# Fitting a helical minibinder to an AsnC family regulator

How can a binder grip a surface where hydrophobic side chains lie among charges and exposed backbone? Covering hydrophobic groups is generally favorable, but each polar group that loses its water needs a new partner. This is the problem posed by a site of helix, strand and loop on a Lactobacillaceae transcriptional regulator of the AsnC family.

Target sequence: MDQIDRTILGCLEHDARMSLKELSKQCFISAPAVSSRIARLKEHGYITGFHAAVDCEKLGYPIKAFVSLCLAPKDKEEFYPYVKGCRNVVGCDCVTGKYSQILTCRFKTTKDLDEFINDLQRFGETQTQIVFSTSVEPRSLVPADEE

Starting binder, 94 residues: GGAEAAREAFENAMALLRIAARNLRSARRNEDNGEFAQMIAQIEGDLRLIDEYEAPLEPDNRRKYRRRAKGLRKALRKLRKELKRRLREQRARS

The binder's first helix runs across the target helix spanning T110 to Q121 and reaches the target strand around T128. Its second helix meets target T110, Q127, Q129, I130 and F132. Structures and outcomes here are computed, so they are plausible estimates rather than measurements. Each mutant is compared with the current lead, initially the starting binder.

## L49F

Binder L49, in helix 2, rests against target I130. Phenylalanine here is predicted to bind worse. The mutant has no reliably modelled pose, but a rigid ring may fit this hydrophobic spot less well than leucine.

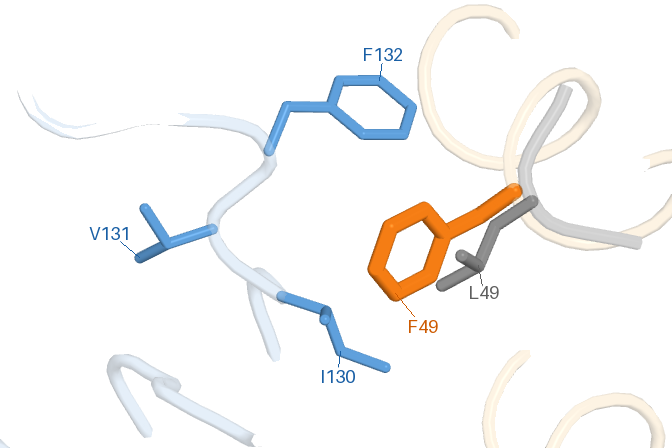
L49F beside target I130, V131 and F132, with the old side chain gray, the new one orange and target residues blue. Throughout, dashed lines are the polar contacts of just the one model drawn; the text counts only contacts that most of the models share.

## Y53R

One turn along helix 2, Y53 lies against target T110. Replacement by arginine is predicted to be very damaging. The binder's placement becomes uncertain; perhaps a flexible, charged chain cannot cover threonine as a ring does.

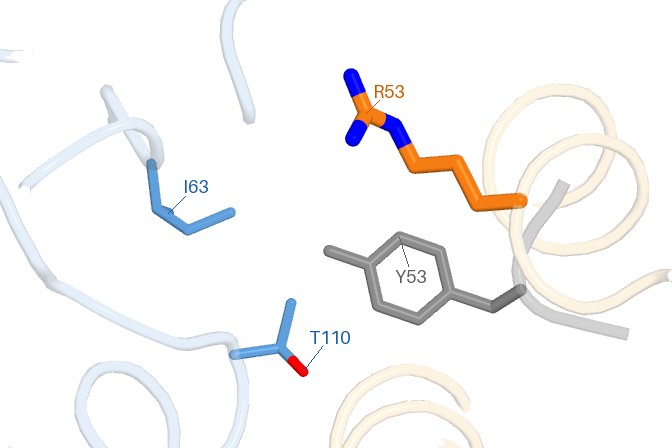
Y53R overlaid on the current lead's pose, with target I63 and T110.

## A15N

In helix 1, A15 nestles among target T110, K111 and D114. The asparagine mutant is far inferior by the score. No dependable pose emerges, and the likely difficulty is a polar amide crowding a space suited to a methyl group.

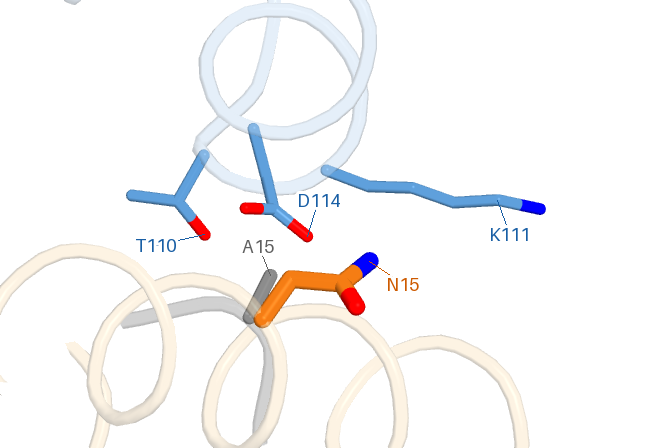
A15N overlaid on the current lead's pose, with target T110, K111 and D114.

## N30I

N30, late in binder helix 1, has no consistent target partner. With isoleucine, the design is expected to be a weaker binder. Its pose is unresolved, and the contacts offer no explanation.

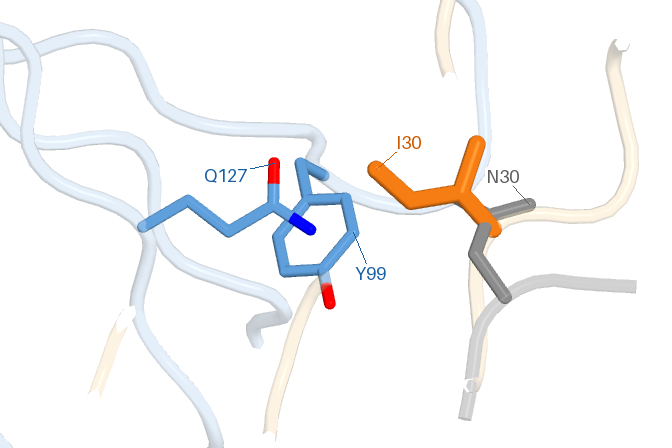
N30I with target Y99 and Q127.

## N23D

N23 in helix 1 touches target Q127 and T128 and hydrogen-bonds to the T128 backbone. Aspartate is predicted to be deleterious. It keeps these contacts and adds a bond from its own backbone to target Q127, so the cost may come from partly burying a charge against the strand.

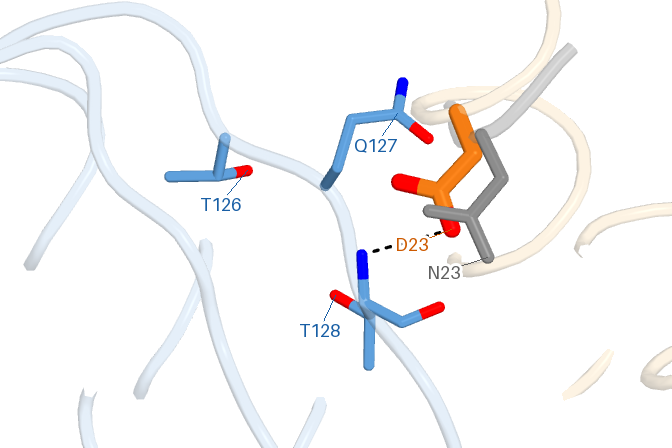
N23D with target T126, Q127 and T128.

## R48Y

R48 in helix 2 leans on target F132. The tyrosine mutant is predicted to bind much worse. It cannot be placed with confidence; arginine's flexible chain may follow the target ring in a way that tyrosine cannot.

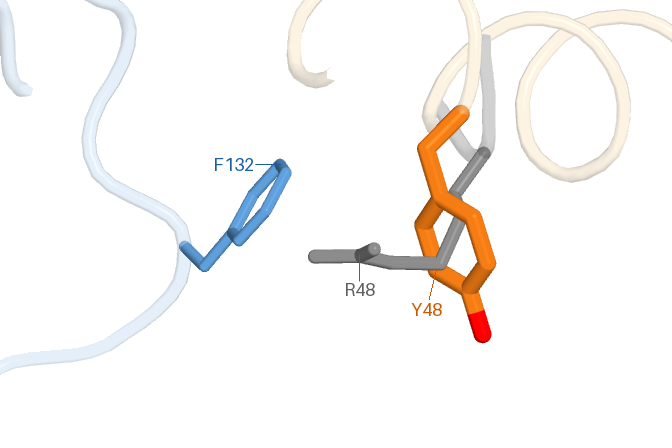
R48Y with target F132.

## A20V

A20 in helix 1 makes no lasting contact with the target. Valine is predicted to be beneficial, and this mutant becomes the current lead. V20 also lacks a steady partner, but binder L49 now reaches target F132, while binder R22 loses its salt bridge to target D114. The added bulk may adjust packing within the binder.

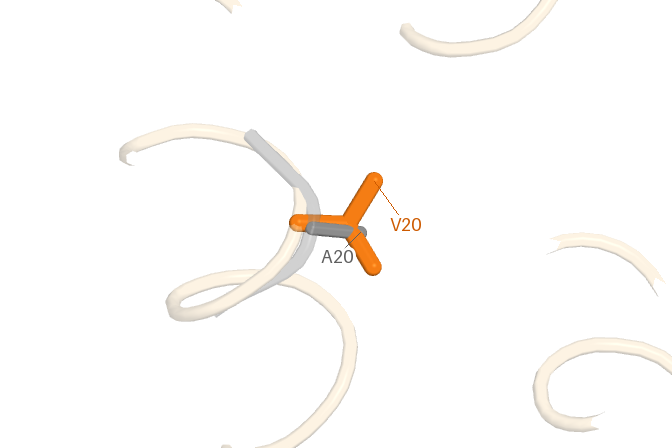
A20V, with no target residue near enough to show.

## E52L

E52 in helix 2 has no stable target contact. The leucine mutant is superior by the score and becomes the current lead, retaining A20V. L52 makes no steady contact either, though binder R22 regains its bridge to target D114 and loses a hydrogen bond to target Q121. Removing a charge near the binder's hydrophobic L49 may help.

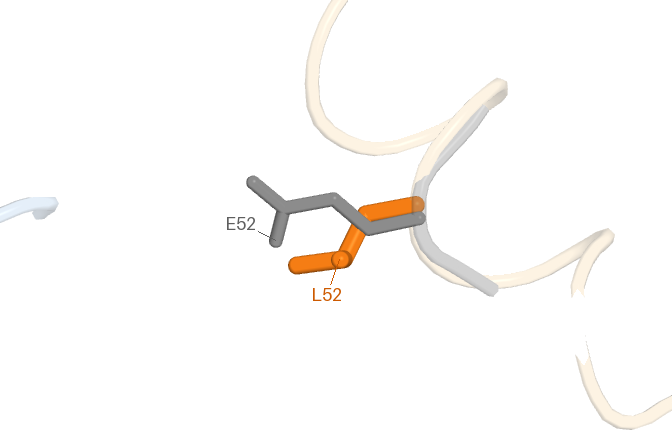
E52L, with no target residue within drawing range.

## N23Y

In the current lead, binder N23 touches target T128 and bonds to its backbone. Tyrosine is predicted to be strongly deleterious. No trustworthy pose results, plausibly because a large ring cannot reproduce the short amide's approach to the strand.

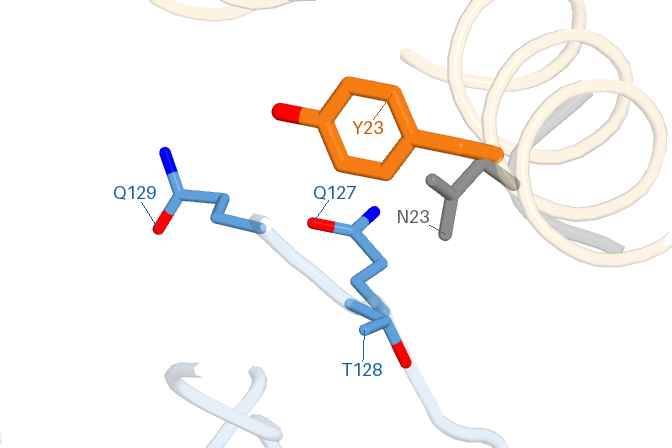
N23Y with target Q127, T128 and Q129.

## L16M

L16 in helix 1 only grazes target T110 and I130. The methionine mutant is expected to be a much weaker binder. Yet M16 settles against target I130, and binder Q42 gains a hydrogen bond to target Q129. These gains do not explain the result; leucine may matter for the binder's own packing.

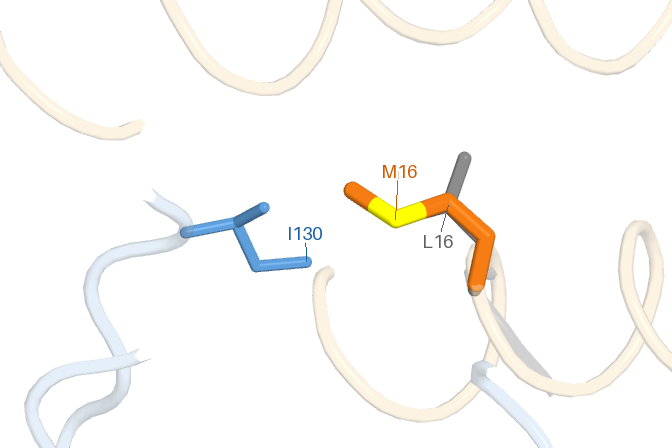
L16M with target I130.

## N23M

Methionine replaces binder N23, the hydrogen-bonding partner of the target T128 backbone. By the score, this mutant is far inferior. Its pose is uncertain, but the aspartate, tyrosine and methionine results together suggest a need for a compact, neutral, polar side chain.

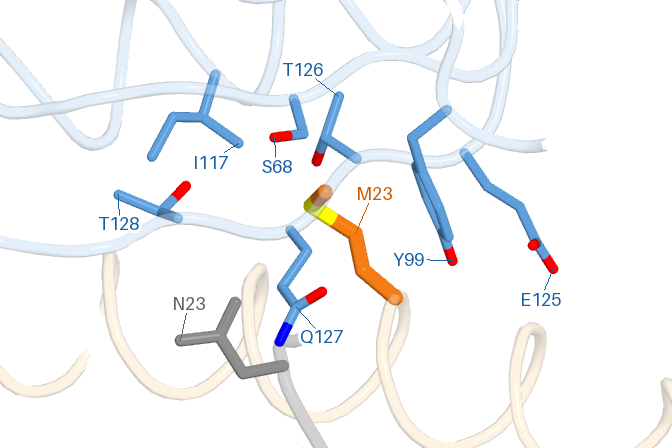
N23M overlaid on the current lead's pose, with target residues including I117, Q127 and T128.

## N12E

N12 in helix 1 touches target T109, bonds through its own backbone to target T110, and hydrogen-bonds to the target K111 backbone. Glutamate is predicted to be highly damaging. E12 trades the K111 bond for bonds to the backbone and side chain of target T110, and binder R18 gains packing against target D114. Extra length and charge may suit the start of this target helix poorly, despite the new bonds.

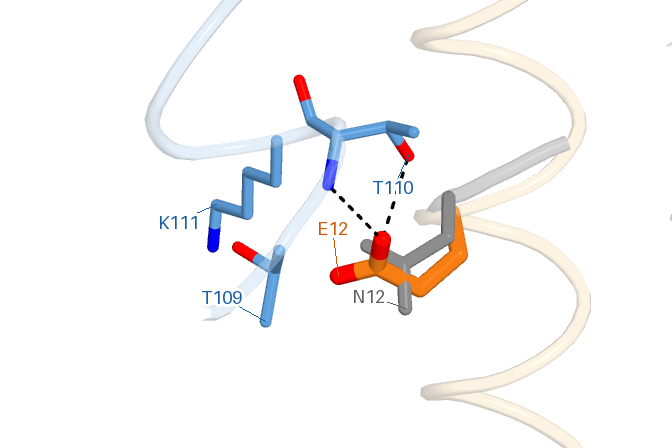
N12E with target T109, T110 and K111.

## N30D

Binder N30 now brushes target K98 and Y99. The aspartate mutant is predicted to bind worse. D30 only skims K98, forming no salt bridge, while binder R22 exchanges its bridge to target D114 for a bond to target Q121. Taken with N30I, this suggests that a neutral amide suits the position.

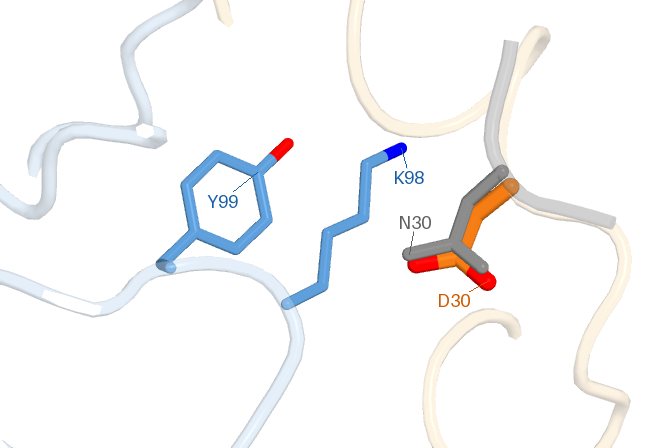
N30D with target K98 and Y99.

## Y53M

Binder Y53 still covers target T110. With methionine, the design is expected to be a far weaker binder. M53 scarcely reaches the threonine, suggesting that hydrophobicity cannot substitute for the ring's shape.

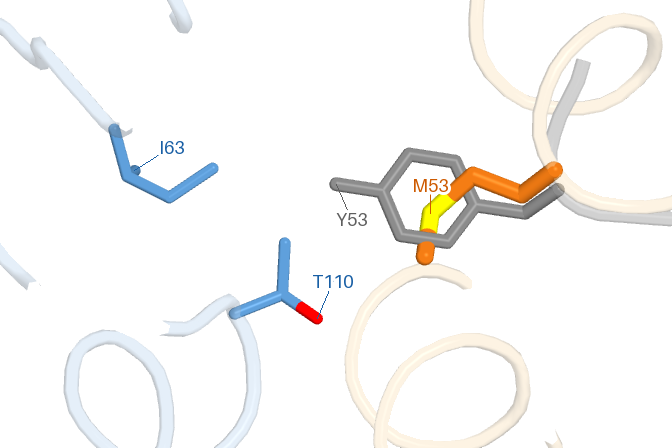
Y53M with target I63 and T110.

## Y53S

Serine at binder position 53 keeps a hydroxyl but removes the ring beside target T110. The replacement is predicted to be severely deleterious. S53 has no persistent target contact, and all three replacements here point to the value of a broad aromatic surface.

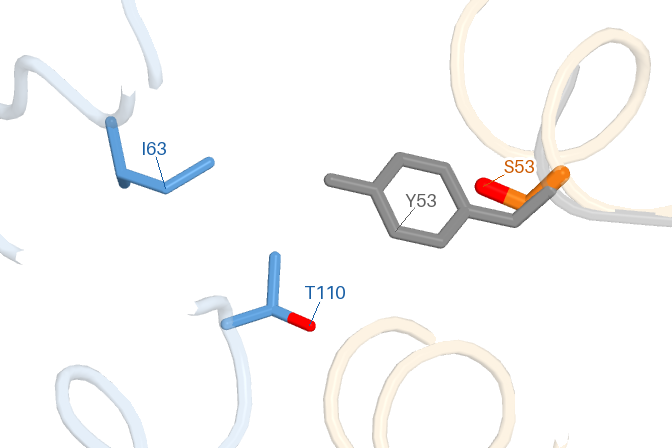
Y53S with target I63 and T110.

## E11R

E11 in helix 1 forms a salt bridge with target K111. Reversing its charge is predicted to be neutral, and the current lead keeps glutamate. R11 finds no steady partner. Binder R22, S26 and N30 gain hydrogen bonds to target Q121, Y99 and K98, respectively. Meanwhile, binder R22, S26 and M39 lose their respective contacts with target D114, the T126 backbone and Y99. The K111 bridge seems dispensable, or its loss is offset.

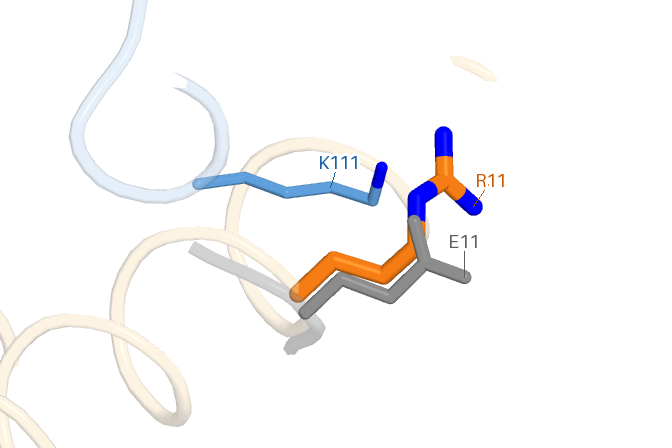
E11R with target K111.

## P56A

P56 in helix 2 has no regular contact with the target. Alanine is predicted to be advantageous and is carried into the current lead. A56 gains no steady partner, while binder R22, S26, N30 and M39 change contacts just as in E11R, so those shifts alone hardly explain the gain. Alanine restores a backbone NH and may steady the helix bearing binder Y53.

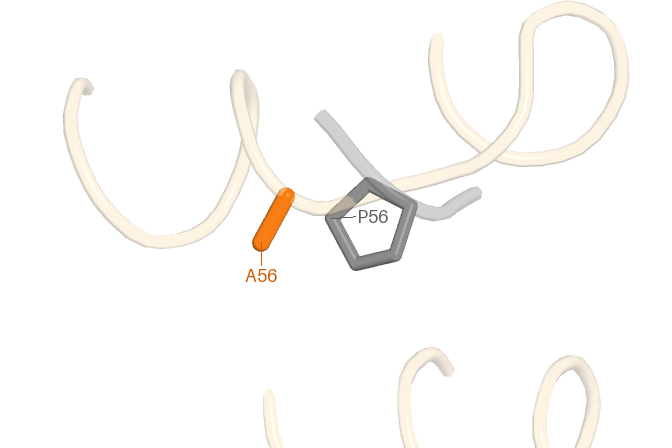
P56A, with no target residue close enough to appear.

## A20V/E52L/P56A

The best design overall carries these three replacements. It is predicted to bind far better than the start, with a confidently modelled interface in which binder L52 now lies against target F132.

Final sequence: GGAEAAREAFENAMALLRIVARNLRSARRNEDNGEFAQMIAQIEGDLRLIDLYEAALEPDNRRKYRRRAKGLRKALRKLRKELKRRLREQRARS

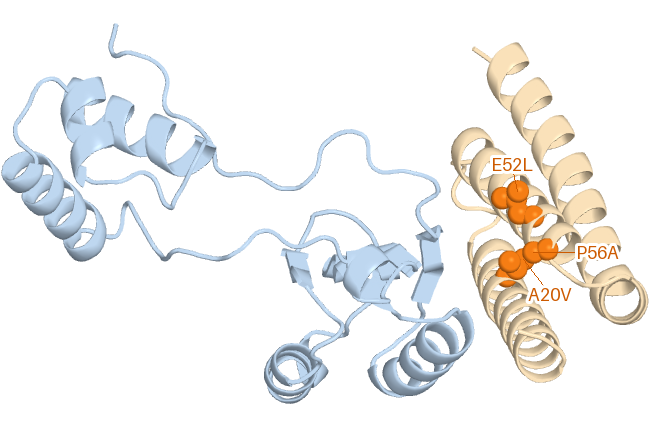
The final complex, with the target pale blue, the binder pale orange and the A20V/E52L/P56A side chains as orange spheres.

## What this target wants from a binder

On binder helix 1, the predictions favor compact side chains at close approaches: alanine at 15 against target T110 and K111, and neutral amides at 12, 23 and 30, facing target T109, the T128 backbone and the K98 loop, respectively. Binder I19 covers target L113 and I117, while binder R18, R22 and S26, with Q42 from helix 2, add polar contacts, although none of these five is varied here.

On helix 2, they favor an aromatic ring at 53 over target T110, leucine at 49 against target I130 and F132, and arginine at 48 along target F132. The predicted gains come from nonpolar replacements at binder positions 20, 52 and 56, which initially lack steady target contacts and may act by supporting the interface.

The predictions disfavor acidic side chains at binder positions 12, 23 and 30, added bulk at 15, 23 and 49, methionine at 16, isoleucine at 30, tyrosine at 48 and loss of the ring at 53. Extra contacts alone are a poor guide, since several mutants gain them and are still expected to bind more weakly.